# Designing a minibinder against a cyanobacterial anti-sigma factor antagonist

The target is an anti-sigma factor antagonist from Cyanobacteriota.

Target sequence: MLTNLASPEISLVRLQGEFNASNAAALQTQLTSVVQSSIPSTVLVDMEKVNFLDSAGLMALVSAMSLAHRLNRRFSLCGVSPSIRIIFEITQLDRVFELFETRAEFEALLS

Starting binder sequence: SSSSSRFRELARFFRSPGVGDRLRERFRDKIERARDDDDDDIARILRAFLPNLDALYAAILAIFSDFDDE

Predicted structure:
């Protein structure tokens, strides 16, 4: 019998650019599709290259995270810029989102 | 679980009286601080939330109120 190393249980989504009303629906569809994958996994959303997020973009993230919770799937964000992190602090969403500074920090906790 | 507990606490916060006004005040305070610190990027992002704060608060409350049934 061949020994197979299990694939990492991480579904990585790398986001970039700006998220607003013009593309929030597409973002939400992308994230919920990953969360609903037939293979249970932790979803990691890398926001290192995201430089703008308004209320529509934020709600896409919240919707995906709430769905992940209902499905007992871990949903984490990493690389949230200081400017965008302030949004999470004001809304207290930092209490319900799992936030890591970097992807490497997240991955180090898995070993 | 601690996740469900945090979700219920967040729903309670957003259900509390006056939360919409308090959130608006917090956004404005942070915008003023960003202007004082010459952080134009922070101020621009924060201002993008002001017109839609009531809708944002209502949407967050709706999502997390469903977790009260756990």

All structures and outcomes described here come from computational prediction rather than measurement, and real binding may differ.

## Helices 1, 3 and 4 along the target's nonpolar surface

The first round applies Phe64Tyr to the starting design, which serves as the reference. Phe64, in binder helix 4, packs against target Val62, Met65 and Leu93. The edit is predicted to be strongly deleterious. Tyrosine only grazes these residues and target Val96, and a new salt bridge from binder Glu9 to target Arg95 does not compensate. The added hydroxyl probably fits poorly among side chains that offer it no hydrogen bond.

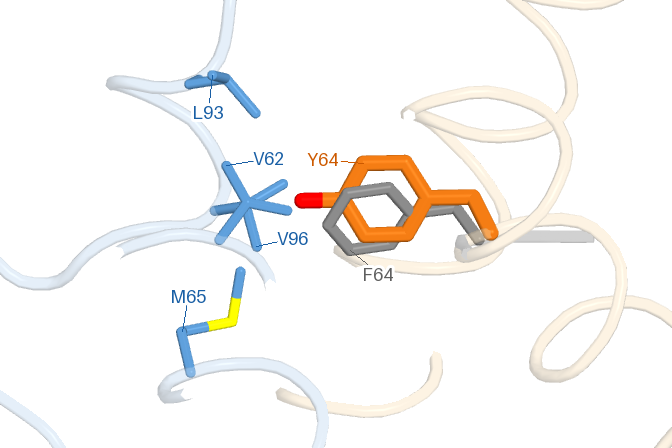
Phe64Tyr beside target Val62, Met65, Leu93 and Val96, with the old side chain in gray, the new one in orange and target residues in blue. In every panel, a dashed line is a polar contact in that particular model; only those that persist from model to model count as bonds in the text.

Ile45Leu alters a residue of binder helix 3 that rests on target Phe52 and Ile87. By the score, the variant is level with the reference, which stays. Leucine keeps both partners and adds target Ser83 and Ile84, while binder Leu46 gains target Ile86 and binder Arg44 leaves target Phe52. The site seems to accept either isomer.

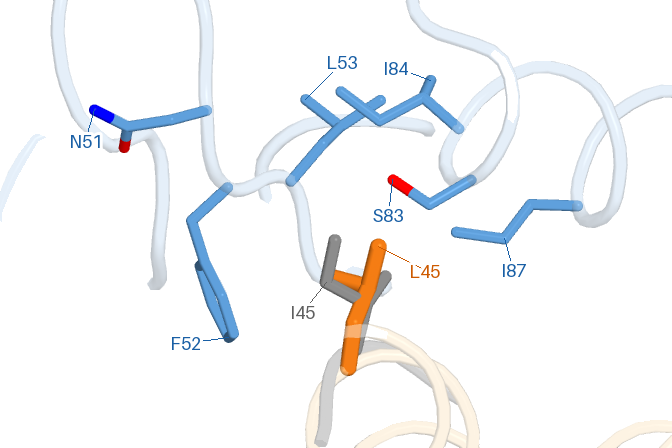
Ile45Leu among target residues including Phe52, Ser83, Ile84 and Ile87.

In binder helix 1, Phe7Leu replaces a ring that spans target Met65, His69 and Val96. This is computed to be highly unfavorable. Leucine reaches only Val96, and binder Phe64 and Phe67 lose their packing on target Met65 and Arg70, respectively. The ring may both cover its own patch and support the neighboring aromatics.

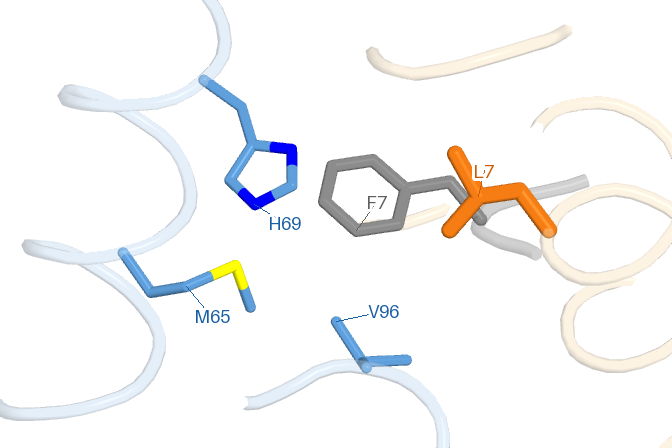
Phe7Leu with target Met65, His69 and Val96.

The next round is Phe13Met/Leu46Met. Binder Phe13, in helix 1, lies against target Gln92, while Leu46, in helix 3, just brushes target Ile86, Ile87 and Ile90. The pair is predicted to be neutral and is not kept. Met13 retains Gln92, and Met46 settles onto Ile86 and Ile87. Binder Leu23 gains target Thr91 as binder Ile60 loses target Met59, so gains and losses may cancel.

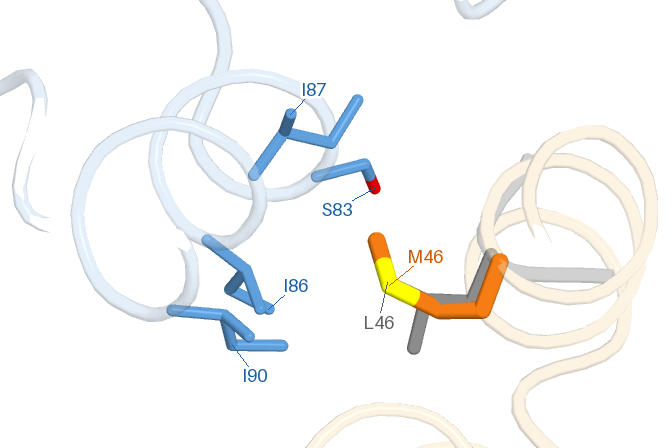
Leu46Met near target Ser83, Ile86, Ile87 and Ile90.

Phe7Lys puts a charged side chain where the binder's ring meets target Met65, His69 and Val96. The result is far inferior by the score. Lysine makes only a glancing contact with His69, and the pose shifts: binder Leu10 moves from target Val96 to Arg95, and binder Leu56 leaves target Ser55 and Met59. Since leucine is also costly here, the missing ring is a likelier common cause than charge.

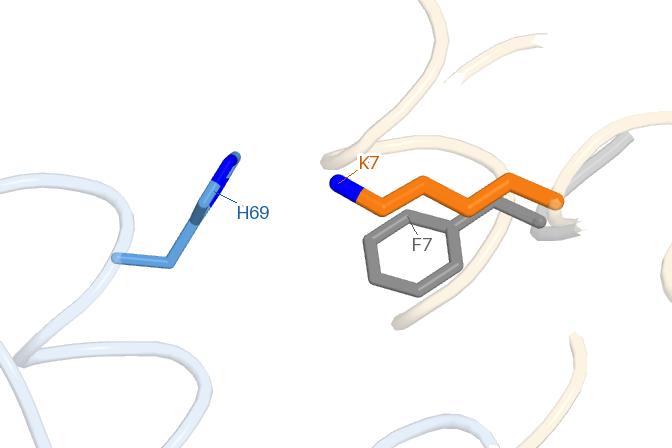
Phe7Lys near target His69, with the old binder laid onto the new pose.

## Helices 1 and 2 around target residues 87 to 92

Glu9Arg/Phe13Leu changes two residues of binder helix 1. Glu9 has no stable contact with the target, and Phe13 packs on target Gln92. Together the edits are expected to help, and this design becomes the reference. Arg9 also lacks a steady partner, and Leu13 is barely in reach of Gln92. Binder Leu23 gains target Thr91 and binder Ile60 loses target Met59, but the same exchange accompanies the neutral Phe13Met/Leu46Met. The contacts therefore do not explain the gain, and neither edit can be credited alone.

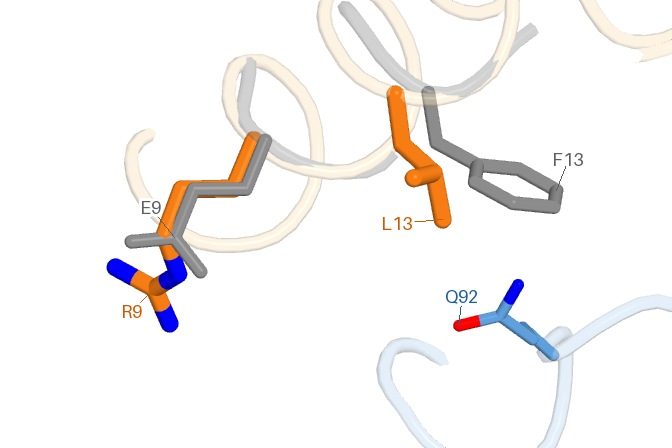
Glu9Arg/Phe13Leu with target Gln92.

Ser4Met/Phe27Leu follows. Ser4, in binder helix 1, forms a hydrogen bond with target His69, and Phe27, in helix 2, covers target Ile87, Ile90 and Thr91. The combination is expected to hurt considerably. Met4 packs on His69 without the bond, and Leu27 only skims Ile87 and Ile90. Binder Arg26 also loses its hydrogen bond to the backbone of target Ile90, and binder Ile45 leaves target Ile87. Leucine may be too short to cover the isoleucines, although the change at position 4 could contribute.

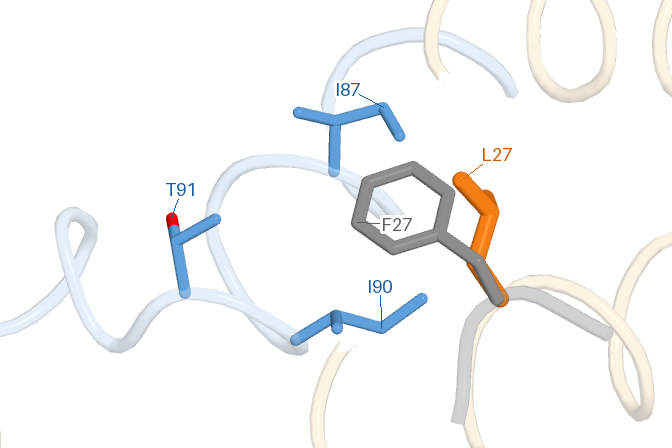
Phe27Leu beside target Ile87, Ile90 and Thr91.

## Helix 4 and the binder's N-terminus

Binder Ile63, in helix 4, packs on target Met59 and Val62, and Ile63Val shortens it by one carbon. The variant is superior by the score and is carried forward as the reference. Valine keeps only Val62, but binder Ile60 now packs on target Leu93. A smaller side chain may let the helix seat itself more closely against the target.

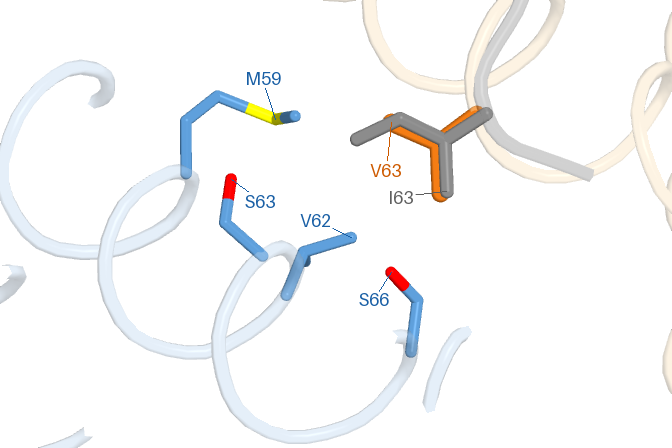
Ile63Val with target Met59, Val62, Ser63 and Ser66.

In Ser3Ile/Phe64Met, the binder residues replaced are Ser3, which lies against target His69 at the start of helix 1, and Phe64, now packed on target Val62, Met65, Leu93 and Val96. The computed effect is very unfavorable. Ile3 stays on His69, but binder Ser4 loses its hydrogen bond there, and Met64 makes only marginal contact with Val62, Met65 and Val96. The edits are not separated, yet the loosening echoes Phe64Tyr and suggests that this patch suits a rigid, wholly nonpolar ring.

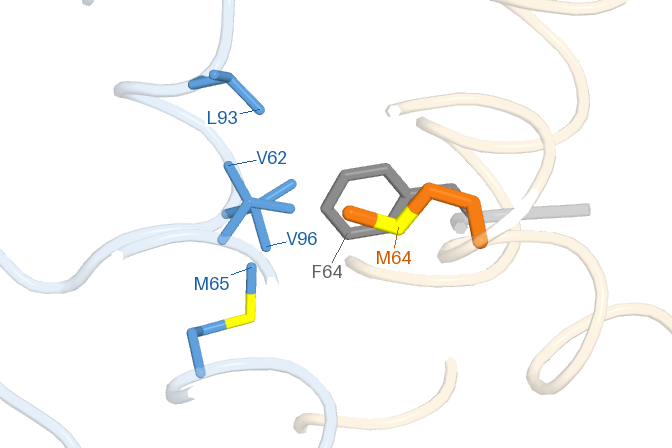
Phe64Met with target Val62, Met65, Leu93 and Val96.

Ser3Arg changes only the binder serine that packs on target His69. Its predicted effect is neutral, leaving the reference unchanged. Arginine packs on the same histidine and adds nothing else, as might be expected of a chain end with room for a long polar side chain.

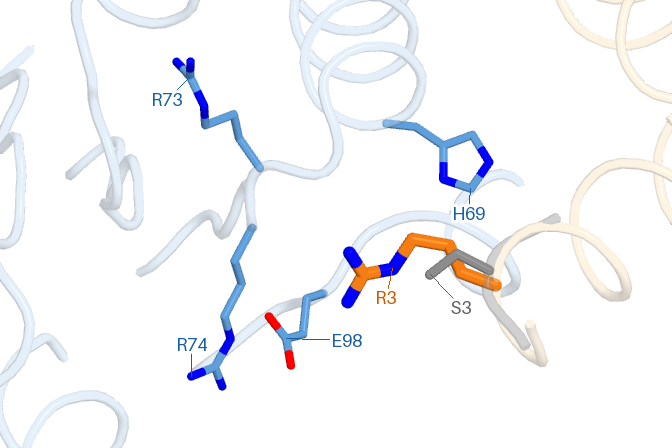
Ser3Arg near target His69, Arg73, Arg74 and Glu98.

At the end of binder helix 4, Phe67Ile replaces a ring lying across target Ser66, His69 and Arg70. A strongly deleterious effect is predicted. Isoleucine retains only His69. The salt bridge to target Arg70 passes from binder Asp66 to binder Glu70, while binder Phe64 loses target Val62 and binder Leu10 loses target Gln92. A flat ring can lie against histidine and arginine in a way that a branched side chain probably cannot.

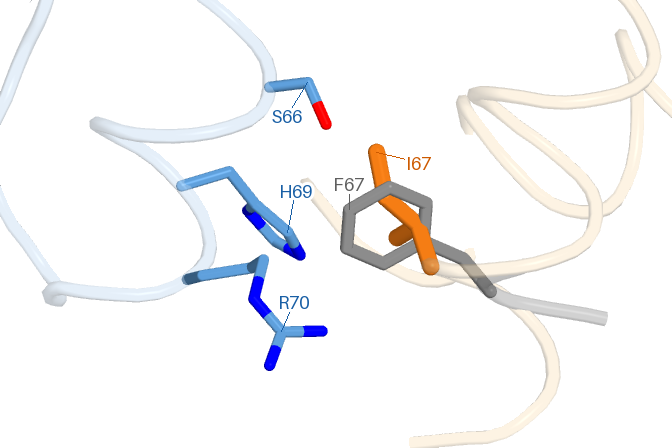
Phe67Ile with target Ser66, His69 and Arg70.

Ser3Gln/Ile60Val pairs another edit at the binder serine on target His69 with one in helix 4, where Ile60 packs on target Thr91 and Leu93. The design is inferior by the score. Gln3 adds a hydrogen bond to His69, but Val60 scarcely reaches target Met59 and Leu93, and binder Phe67 loses target Ser66. Because position 3 tolerates arginine, lost packing at position 60 is the likelier cause, though it is not tested alone.

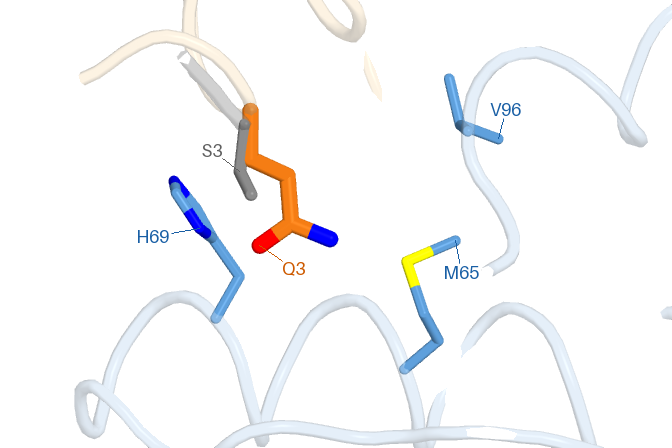
Ser3Gln near target Met65, His69 and Val96.

## Contacts with target Ile87, Ile90 and Thr91

Phe14Tyr/Arg26Lys involves binder helices 1 and 2. Phe14 packs on target Thr91, while Arg26 packs on target Ile90 and donates hydrogen bonds to the backbone of target Glu89 and Ile90. The pair is predicted to be beneficial and gives the new reference. Tyr14 keeps its packing and adds a hydrogen bond to the Thr91 backbone, whereas Lys26 stays on Ile90 without the arginine's bonds. Binder Ser3 also gains a hydrogen bond to target His69. Unlike at position 64, the tyrosine hydroxyl finds a partner, which may explain the gain, although the lysine could share the credit.

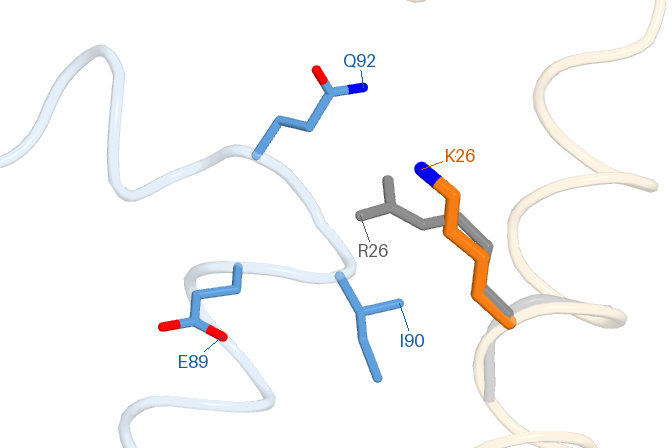
Arg26Lys with target Glu89, Ile90 and Gln92.

Phe27Leu/Phe49Thr exchanges two binder rings. Phe27 rests on target Ile87 and Ile90, and Phe49, in helix 3, contacts target Leu53, Asp54, Ser55, Leu58 and Ile87. These edits are computed to be unfavorable. Leu27 merely brushes Ile90, and Thr49 keeps only Ile87. Binder Ile45 moves from target Ile87 to Ser83 and Ile84, and binder Leu46 picks up target Ile86. This repacking apparently cannot replace the surface the rings covered, though the cost of each edit is unknown.

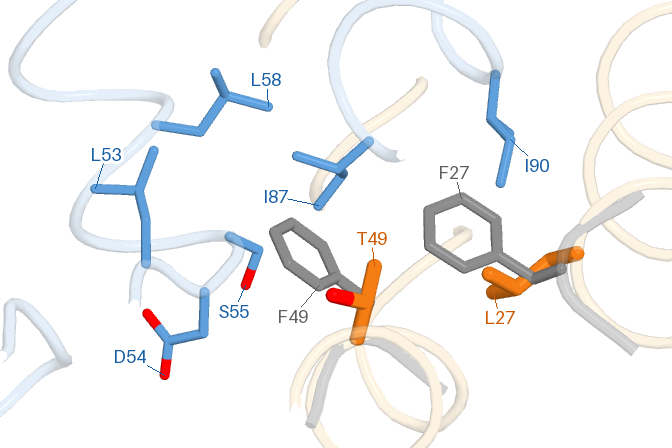
Phe27Leu/Phe49Thr with target Leu53, Asp54, Ser55, Leu58, Ile87 and Ile90.

## The region of target Ser55 and Met59

Ala59Asp introduces a charge into binder helix 4, where the alanine packs on target Met59. The edit is expected neither to help nor to hurt, and it is not retained. Aspartate still packs on the methionine, perhaps with its carboxylate exposed to solvent.

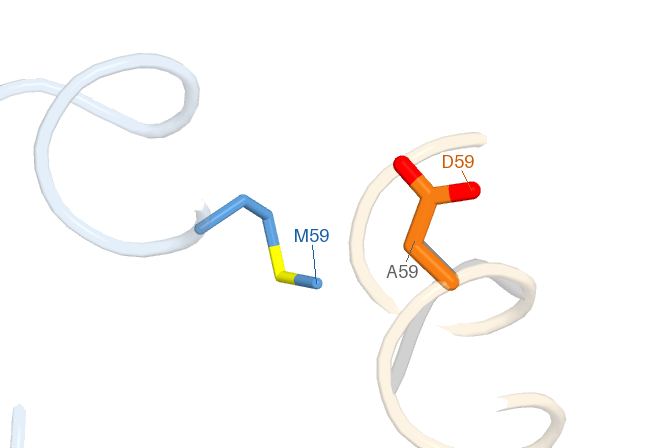
Ala59Asp against target Met59.

Binder Asn52, in the loop between helices 3 and 4, lightly touches target Ser55. With Asn52Glu, the design is about equal to the reference by the score, and the reference stands. The longer glutamate packs on Ser55, but this polar contact seems to add little.

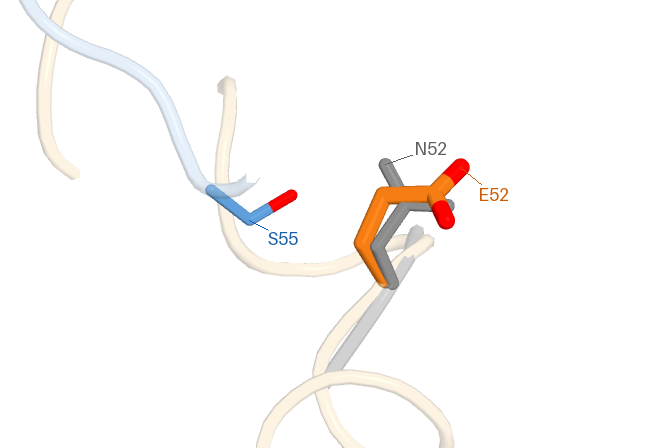
Asn52Glu beside target Ser55.

Asn52Gln places an uncharged side chain of similar length to glutamate at the same loose contact with target Ser55. It is predicted to be neutral and is set aside. Glutamine packs on Ser55 and forms a hydrogen bond with it, while binder Arg6 loses its bond to the backbone of target Arg95. An exposed hydrogen bond may do little more than replace one to water.

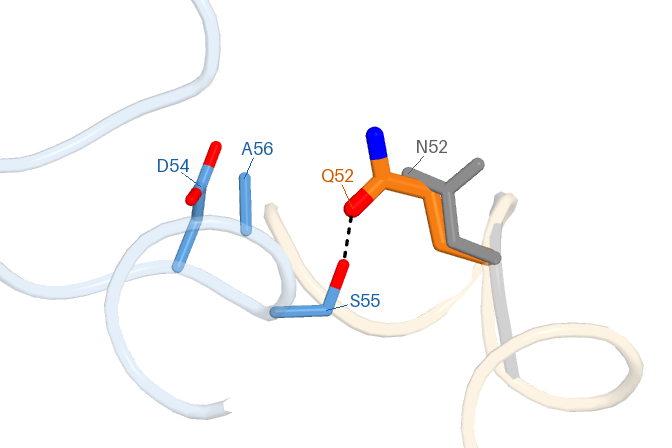
Asn52Gln with target Asp54, Ser55 and Ala56.

Asn52Glu/Ala59Asp combines the acidic edits at the binder residues facing target Ser55 and Met59. The computed outcome is essentially unchanged, so the reference is kept. Glu52 now only grazes Ser55, Asp59 stays on Met59, and binder Ser3 loses its hydrogen bond to target His69. Both positions appear tolerant, singly or together.

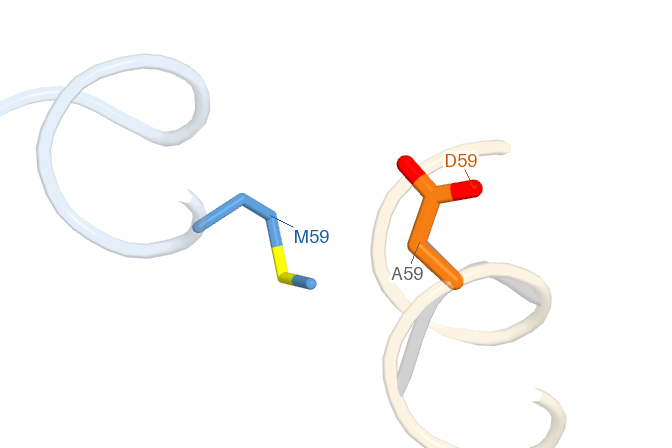
Ala59Asp, made together with Asn52Glu, against target Met59.

## What the target wants from a binder

The best design carries Glu9Arg/Phe13Leu, Ile63Val and Phe14Tyr/Arg26Lys. It is far superior to the start by the score, and its interface is predicted with confidence.

Final binder sequence: SSSSSRFRRLARLYRSPGVGDRLREKFRDKIERARDDDDDDIARILRAFLPNLDALYAAILAVFSDFDDE

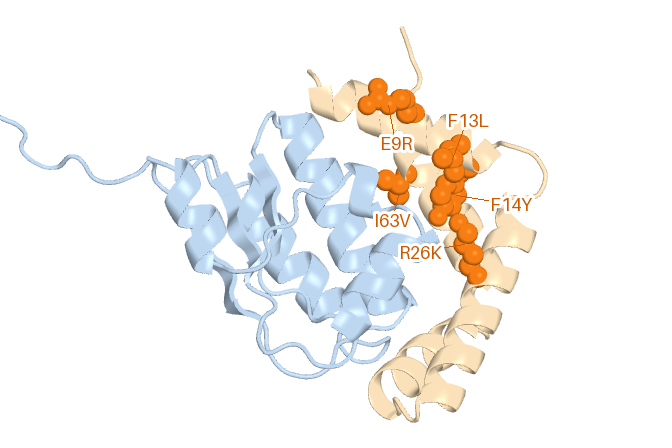
The whole final complex, with the target in pale blue, the binder in pale orange and side chains that differ from the start as orange spheres.

The predictions favor phenylalanines over the target's largely nonpolar surface. The clearest cases are binder Phe7 on target Met65, His69 and Val96, binder Phe64 on target Val62, Met65, Leu93 and Val96, and binder Phe67 on target Ser66, His69 and Arg70. Binder Phe27, on target Ile87 and Ile90, and binder Phe49, between target Leu58 and Ile87, also appear to carry the interface, though they are changed only in paired edits.

Among the binder's aliphatic positions, valine is preferred to isoleucine at 63, isoleucine is probably needed at 60 to reach target Leu93, and either isoleucine or leucine serves at 45. Tyr14, bonded to the backbone of target Thr91, is favored together with Lys26, as is Arg9 together with Leu13. Binder positions 3, 52 and 59 accept the polar or charged residues tested singly, with no predicted gain.

The predictions argue against exchanging the key rings for aliphatic or polar side chains, and against placing a hydroxyl in the nonpolar patch at binder position 64. They give little reason to expect that an added hydrogen bond or salt bridge at the periphery will make up for lost packing.